User: The target is a DUF503 domain-containing protein: MKKTFELTHPKIKIDRMVESVKHEVKKYLKRERNKTLPEGADYWDFDCKIGKSAQTADVIHVATISQQIDTLITEGVTSFYLEVLVKPAIRTFEEKE

The starting antibody Fv, numbered sequentially along each chain, is: VH: QVQLVQSGAEVKKPGASVKVSCKASGYTFTDLFMNWVRQATGQGLEWMGTISIKDGITGYAQKFQGRVTMTRNTSISTAYMELSSLRSEDTAVYYCARPAGPYFPYILLYWGQGTTVTVSS VL: QSVLTQPPSVSAAPGQKVTISCSGSSSDADFEYVSWYQQLPGTAPKLLIYDASYRPSGIPDRFSGSKSGTSATLGITGLQTGDEADYYCGTVADLITYIQVFGGGTKLTVL

Structure prediction before any mutation:
């Protein structure tokens, strides 16, 4: 997903638009994580960026997307760019002594 | 080896604040989140919030919103949890917990030893 | 206060099997991301299962996890007296928030 979201609407309040955008992102992540994995991978991971535009977007963690959107709204933006790129990954957490 | 070492036990009066520290070692501190979980005597685990160490962005459980502040000092690999306006029901063991990896902030793999905070008049 | 429901206690004899359930609203929890934690008396919790069914290294395969819709289940076979502990489920509603929830805990007694 590489998308600019417009939060202004002639009939819908911005809070409702924000919730709609968050639901769209949640659906995208769930769909992508459920796709068939390529050989050698055990889950789908995400590289994320957010900003006022694609040119000014900063790298963020996927788990912070909701709060990052809320921060942009508090700053008064009426549109923002969100990038969520799926990549195959390996769960590599084993305990070390 | 991954290790989380917390500050010592605290005794506080109602209305005071407490600041618990969690010193991390054995991994790149800035790569991960740090979570805080508490447990009152004989009670269950209660998630309080988390902090992204890299950028300092926090998320708090609604119950603690306005009373909890989570911070970090990257130069000494230490996370902090401060709870203000303490009440007797805040008497608990407070744990820091590190996720399994950068993309698993909800999988709490490593836990500190716990810090007992007692709030009594 | 706990948004995830667990039975308060379960018991079984050594060598037997027990299951511990974890359920809740789909608006508050996504059971694809469930973790299970064991807490022995006087110790910090220990991760047993993550993402509903995966075991971290060092966890014996007699611990298992599963999920369906609005619930998850921890299974323990070949019960040992050392398994006597409190068990907690935990999860998130989705991946774009870091708000986490725990179950109320289940006390396992090995008779």
């Amino acid at each position: 997903m590489k998308k600019t979201f417009e939060l202004t609407h002639p009939k819908i309040k911005i809070d409702r638009m924000v919730e709609s955008v968050k639901h769209e992102v949640k659906k995208y992540l769930k769909r992508e994580r459920n796709k068939t994995l390529p050989e050698g991978a055990d889950y789908w991971d995400f590289d994320c960026k957010i900003g006022k535009s694609a040119q000014t977007a900063d790298v963020i963690h996927v788990a912070t997307i909701s709060q990052q959107i809320d921060t942009l709204i508090t700053e008064g933006v009426t549109s923002f760019y969100l990038e969520v790129l799926v990549k195959p990954a390996i769960r590599t957490f084993e305990e070390k002594e | 080896q991954v290790q989380l070492v917390q500050s010592g036990a605290e005794v506080k009066k109602p209305g005071a604040s407490v600041k618990v520290s969690c010193k991390a070692s054995g991994y790149t501190f800035t790569d991960l989140f740090m979570n805080w979980v508490r447990q009152a005597t004989g009670q269950g685990l209660e998630w309080m919030g988390t902090i992204s160490i890299k950028d300092g962005i926090t998320g708090y459980a609604q119950k603690f919103q306005g009373r909890v502040t989570m911070t970090r000092n990257t130069s000494i690999s230490t996370a902090y949890m401060e709870l203000s306006s303490l009440r007797s029901e805040d008497t608990a063991v407070y744990y820091c917990a590190r996720p399994a990896g950068p993309y698993f902030p909800y999988i709490l793999l490593y836990w500190g030893q716990g810090t007992t905070v007692t709030v009594s008049s | 206060q706990s948004v995830l429901t667990q039975p308060p206690s379960v018991s079984a004899a050594p060598g037997q099997k027990v299951t511990i359930s974890c359920s809740g609203s789909s608006s508050d929890a996504d059971f694809e991301y469930v973790s299970w934690y064991q807490q022995l008396p006087g110790t910090a919790p220990k991760l047993l299962i993550y993402d509903a069914s995966y075991r971290p290294s060092g966890i014996p395969d007699r611990f298992s996890g599963s999920k369906s819709g609005t619930s998850a289940t921890l299974g323990i076979t070949g019960l040992q007296t050392g398994d006597e502990a409190d068990y907690y489920c935990g999860t998130v509603a989705d991946l774009i928030t870091y708000i986490q929830v725990f179950g109320g805990g289940t006390k396992l007694t090995v008779l």

Model: The structures and binding effects here are model predictions, so experiments might show something different.

User: What does VL Ile96 to Ser do?

Model: In CDR-L3, Ile96 rests against target Lys26, Ile65 and Ser66, with a backbone hydrogen bond to Ser66. The substitution is predicted to boost binding and becomes the incumbent. Serine keeps that bond and the Ile65 contact. VL Asp30 and Asp51 gain salt bridges to target Lys30 and Arg33 respectively, and VL Glu32 hydrogen-bonds to target Asn34. VL Asp94 loses its salt bridge to target Lys26, and VL Leu95 its backbone bond to target Ala63. A smaller side chain may let VL settle differently against the helices.

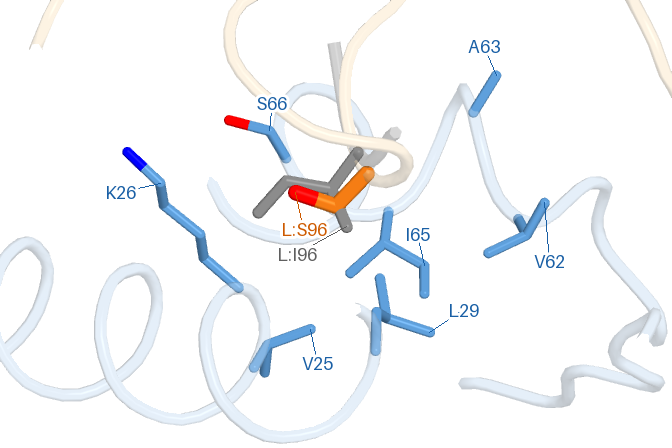
VL Ile96 (gray) to Ser (orange), with target residues including Lys26, Ile65 and Ser66 in blue. Throughout, dashed lines are the polar contacts of just the one model drawn; the text counts only contacts that most of the models share.

User: With Ser96 carried forward, what about VH Phe33 to Gln?

Model: This CDR-H1 ring lies against target His61. The variant ranks far lower and has no reliable pose. Flexible, polar glutamine probably cannot replace an aromatic face against histidine.

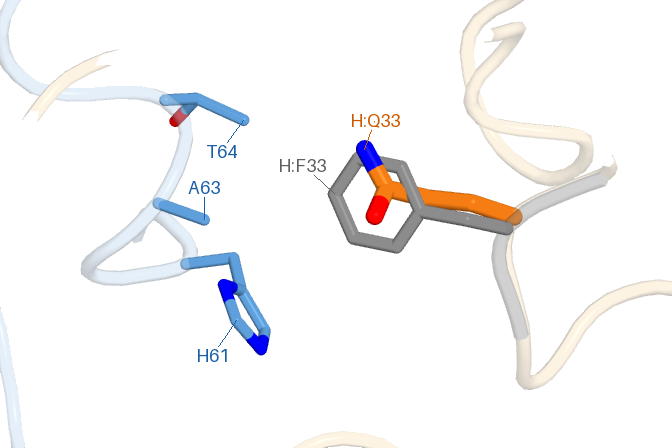
VH Phe33 to Gln, overlaid on the earlier pose near target His61 and Thr64.

User: And VH Arg98 to His?

Model: Arg98, in CDR-H3, makes no consistent target contact. Even so, the substitution is predicted to be very harmful, leaving the pose uncertain. The contacts do not explain this; arginine may support the loop's shape.

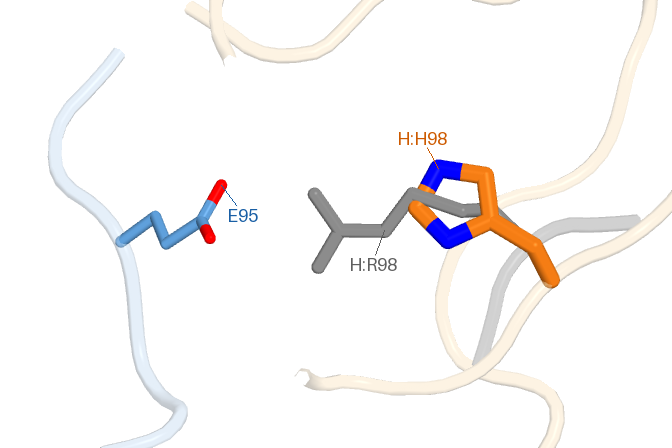
VH Arg98 to His, overlaid on the earlier pose near target Glu95.

User: How does VL Leu95 to Tyr fare?

Model: Leu95 in CDR-L3 leans on target Arg33. Tyrosine is expected to reduce affinity sharply. No dependable pose emerges, perhaps because the ring is too bulky beside the helix.

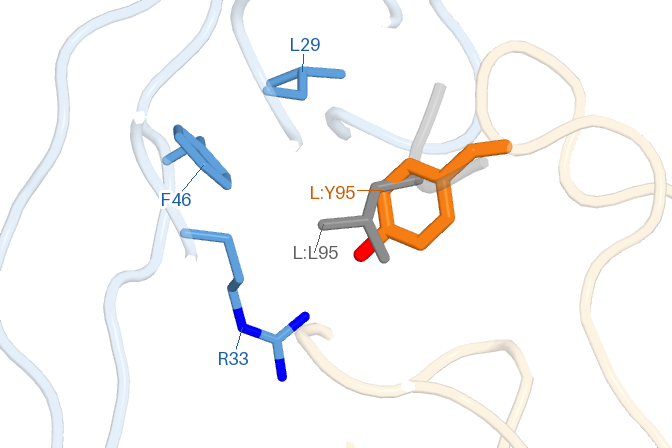
VL Leu95 to Tyr, overlaid on the earlier pose near target Leu29, Arg33 and Phe46.

User: What happens with VL Tyr54 to Glu?

Model: This CDR-L2 tyrosine sits against target Arg91. The variant is predicted to bind much worse, and its placement is unresolved. Glutamate could in principle pair with arginine, but the ring's broad surface seems to matter more.

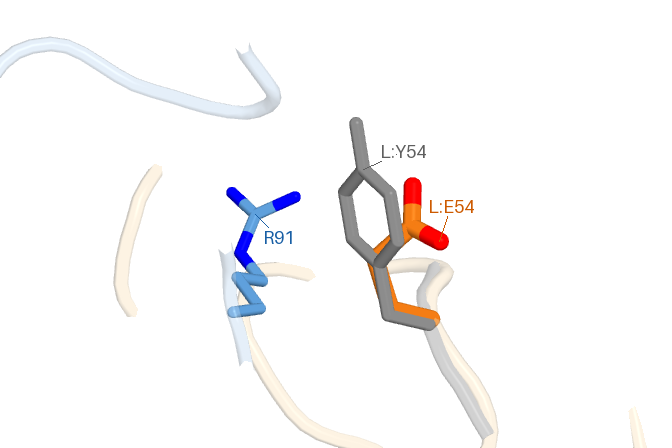
VL Tyr54 to Glu, overlaid on the earlier pose near target Arg91.

User: What about VH Tyr110 to Met?

Model: Tyr110 in CDR-H3 only grazes target Glu95. This step is predicted to be harmless, ranking about level, so the incumbent stays. Methionine makes no lasting contact, suggesting that the original one contributes little.

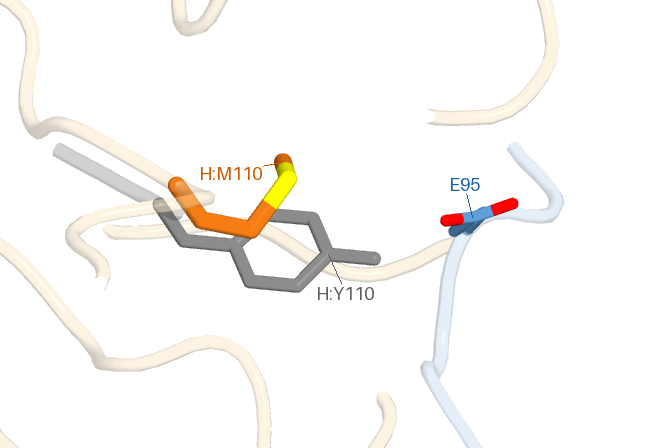
VH Tyr110 to Met near target Glu95.

User: And VH Phe33 to Arg?

Model: This again replaces the ring against target His61. It is predicted to diminish binding greatly, with no trustworthy pose. Together with glutamine, arginine suggests that long, polar side chains suit this spot poorly.

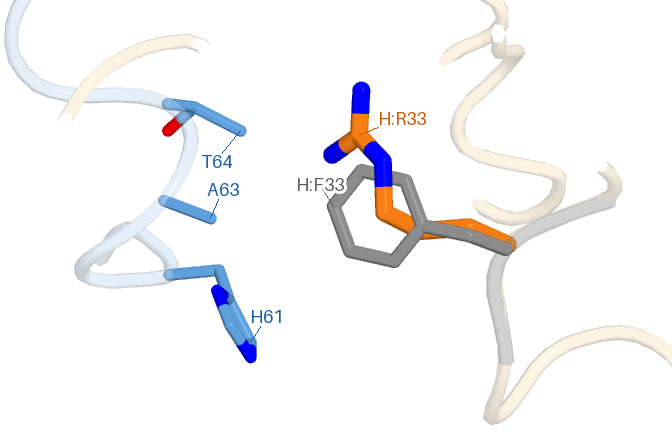
VH Phe33 to Arg, overlaid on the earlier pose near target His61 and Thr64.

User: What does VL Ser57 to Thr do?

Model: Ser57 in CDR-L2 has no stable target contact in the incumbent. Threonine ranks far lower, and the complex cannot be modelled with confidence. The contacts offer no explanation for an added methyl group costing so much.

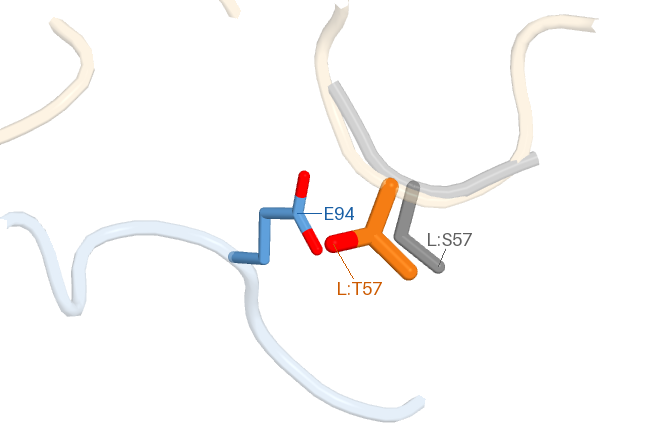
VL Ser57 to Thr, overlaid on the earlier pose near target Glu94.

User: How about VL Asp94 to Arg?

Model: Asp94 in CDR-L3 lies alongside target Lys26. Reversing its charge is predicted to be very harmful. The pose is uncertain, but repulsion from this lysine-rich helix is a plausible cause.

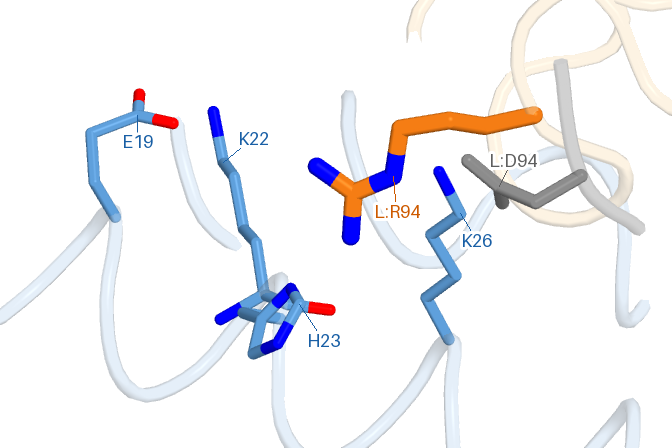
VL Asp94 to Arg, overlaid on the earlier pose near target Lys22 and Lys26.

User: And VL Glu32 to Met?

Model: Glu32 in CDR-L1 hydrogen-bonds to target Asn34. With methionine, the design is predicted to bind far worse and lacks a clear pose. It probably misses both that bond and a negative charge near target Lys30 and Arg33.

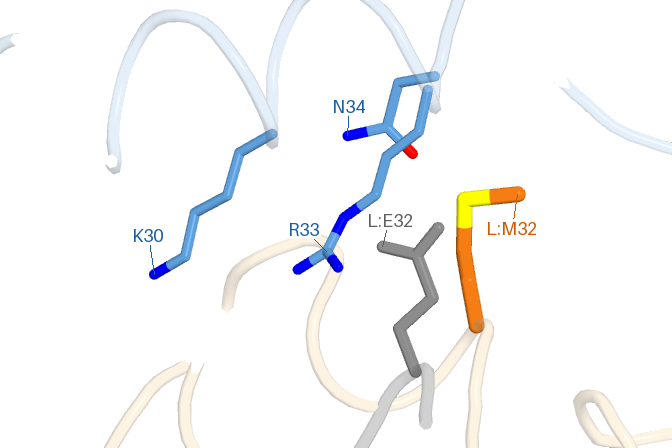
VL Glu32 to Met near target Lys30, Arg33 and Asn34.

User: What happens with VL Ser96 to Asn?

Model: Ser96 touches target Ile65 and shares a backbone hydrogen bond with target Ser66. Asparagine is expected to reduce affinity greatly. No reliable pose results, though its larger side chain may hinder the close approach of the backbones.

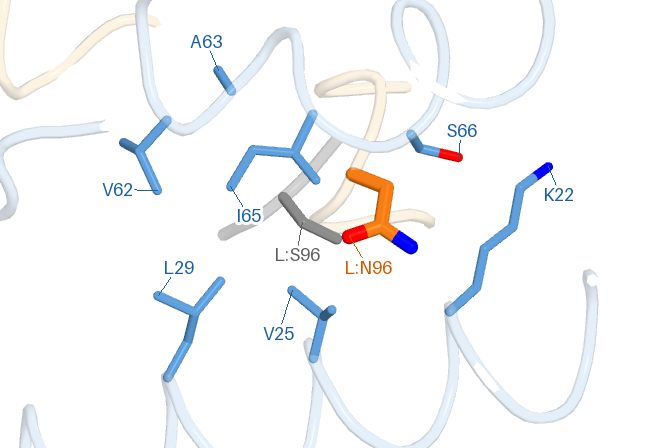
VL Ser96 to Asn, overlaid on the earlier pose near target Ile65 and Ser66.

User: What about VL Ser57 to Asn?

Model: The serine still has no regular partner on the target. This variant also ranks far lower, with its placement in doubt. Both threonine and asparagine are larger than serine, so space may be limited, although the contacts do not establish that.

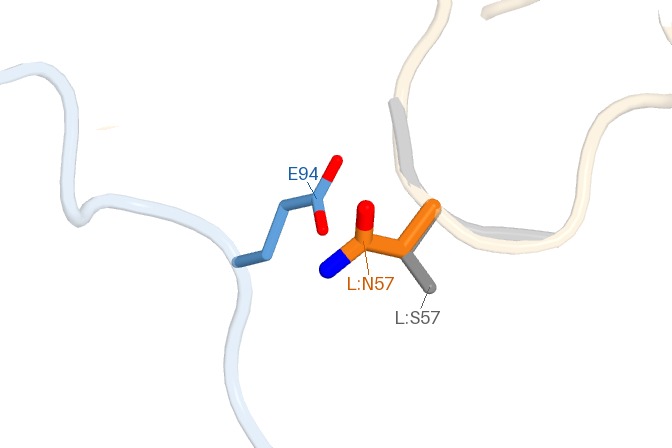
VL Ser57 to Asn, overlaid on the earlier pose near target Glu94.

User: How does VH Tyr106 to Trp fare?

Model: Tyr106 in CDR-H3 just brushes target Arg33. The step is predicted to diminish binding severely and yields no convincing pose. So light a contact hardly explains this; the bigger ring may disturb neighbouring loops.

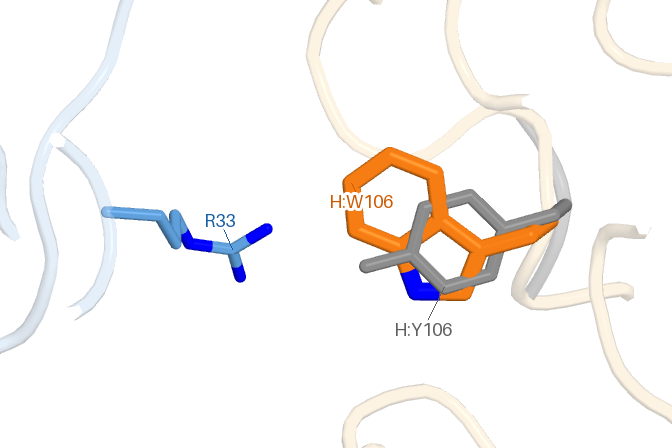
VH Tyr106 to Trp, overlaid on the earlier pose near target Arg33.

User: And VH Tyr103 to Ser?

Model: Tyr103 in CDR-H3 rests on the target's strand residues Tyr43 and Asp45. The variant is predicted to bind far better and becomes the incumbent. Serine hydrogen-bonds to both, suggesting that a short hydroxyl side chain suits this site better than a bulky ring. VH Arg98 and Ala100 also gain hydrogen bonds to the backbone of target Glu94, although VH Asp31 comes close to that residue's like charge.

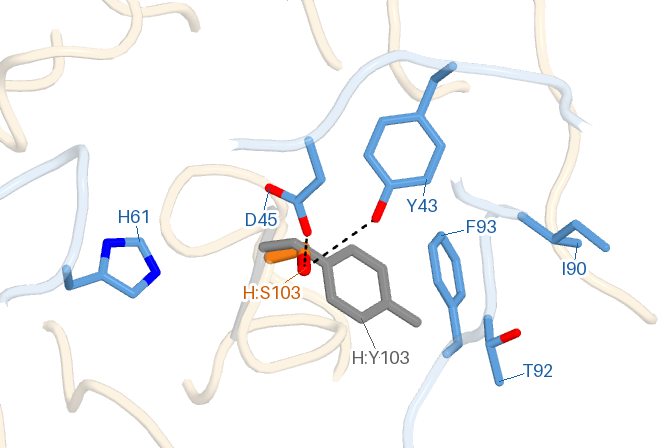
VH Tyr103 to Ser near target Tyr43, Asp45 and His61.

User: With both serines in place, what does VH Phe104 to Pro do?

Model: Phe104 in CDR-H3 contacts target Tyr43, Arg91 and Phe93. Proline is expected to enhance affinity and joins the incumbent. It only skims Arg91, but VH Ser103 gains a backbone hydrogen bond with target Tyr43, VH Pro105 meets target Ala63, and VL Tyr50 meets target Arg91. The two recent bonds to target Glu94 disappear, as does its close approach to VH Asp31. Proline may hold the loop in a shape that helps its neighbours.

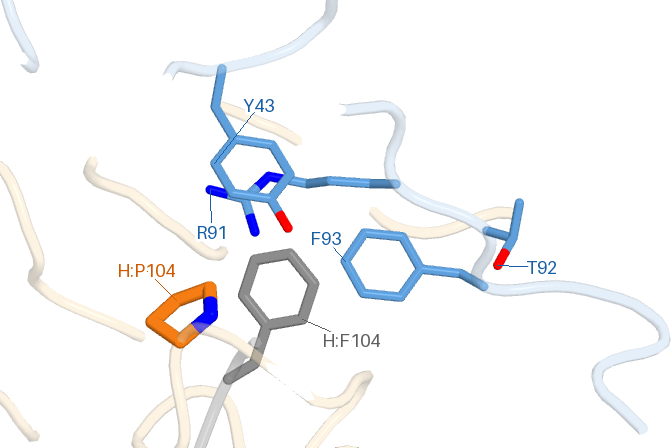
VH Phe104 to Pro near target Tyr43, Arg91 and Phe93.

User: What about VL Ser96 to Arg?

Model: Ser96 now touches target Ile65 and forms backbone hydrogen bonds with it and target Ser66. Arginine ranks far lower, so serine stays. The new side chain reaches target Lys22, Lys26 and Leu29 and hydrogen-bonds to the Lys22 backbone. Elsewhere, target Glu94 gains packing with VH Tyr27 and a salt bridge with VH Arg98, while VH Pro104 meets target Tyr43. Bulk and positive charge among lysines probably outweigh these gains, consistent with serine also outranking isoleucine and asparagine.

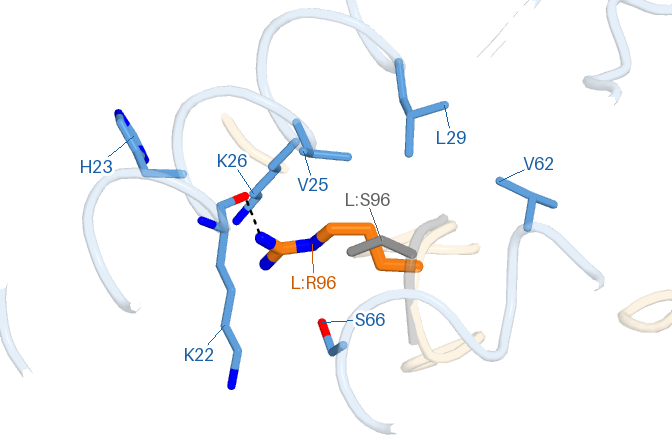
VL Ser96 to Arg near target Lys22, Lys26 and Leu29.

User: Which design ranks highest overall?

Model: It combines VL Ile96 to Ser, VH Tyr103 to Ser and VH Phe104 to Pro. It is predicted to bind far better than the start, with a confidently modelled interface.

Its sequence is: VH: QVQLVQSGAEVKKPGASVKVSCKASGYTFTDLFMNWVRQATGQGLEWMGTISIKDGITGYAQKFQGRVTMTRNTSISTAYMELSSLRSEDTAVYYCARPAGPSPPYILLYWGQGTTVTVSS VL: QSVLTQPPSVSAAPGQKVTISCSGSSSDADFEYVSWYQQLPGTAPKLLIYDASYRPSGIPDRFSGSKSGTSATLGITGLQTGDEADYYCGTVADLSTYIQVFGGGTKLTVL

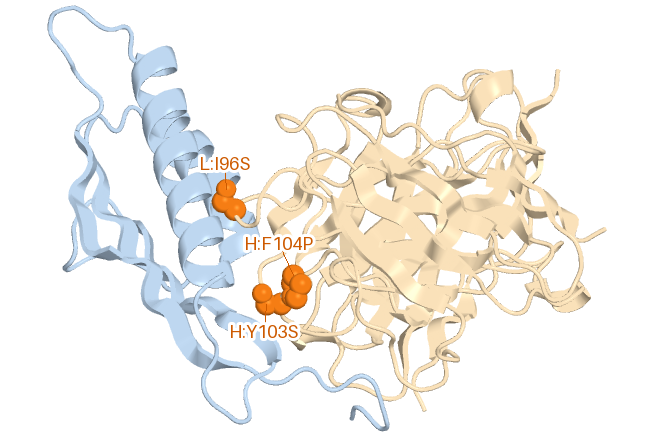
The whole final complex, with the target pale blue, the binder pale orange and side chains that differ from the start as orange spheres.

User: What does this target want from a binder?

Model: Along the target's basic helix, the predictions favor acidic VL residues: Asp94 at Lys26, Asp30 at Lys30, Asp51 at Arg33 and Glu32 at Asn34. They also favor aliphatic VL Leu95 against target Leu29 and Arg33, and small VL Ser96 pairing backbones with target Ile65 and Ser66. Nearby, VL Tyr98 engages target Ala63, Thr64 and Gln67.

In VH, they favor aromatic Phe33 against target His61 and Thr64, and short, polar Ser103 at target Tyr43 and Asp45, followed by proline. Target Phe93 is met by the largely nonpolar surfaces of VH Ala100, Ile107 and Leu109 and VL Tyr50 and Pro56, though no step tests these.

The predictions disfavor positive charge at VL 94 or 96, larger side chains at VL 95, VL 96 or VH 106, and loss of the acid at VL 32 or the rings at VH 33 and VL 54. They also favor keeping VH Arg98 and VL Ser57, the latter hydrogen-bonded to target Glu94 in the final design: a residue with few visible contacts is not necessarily free to change.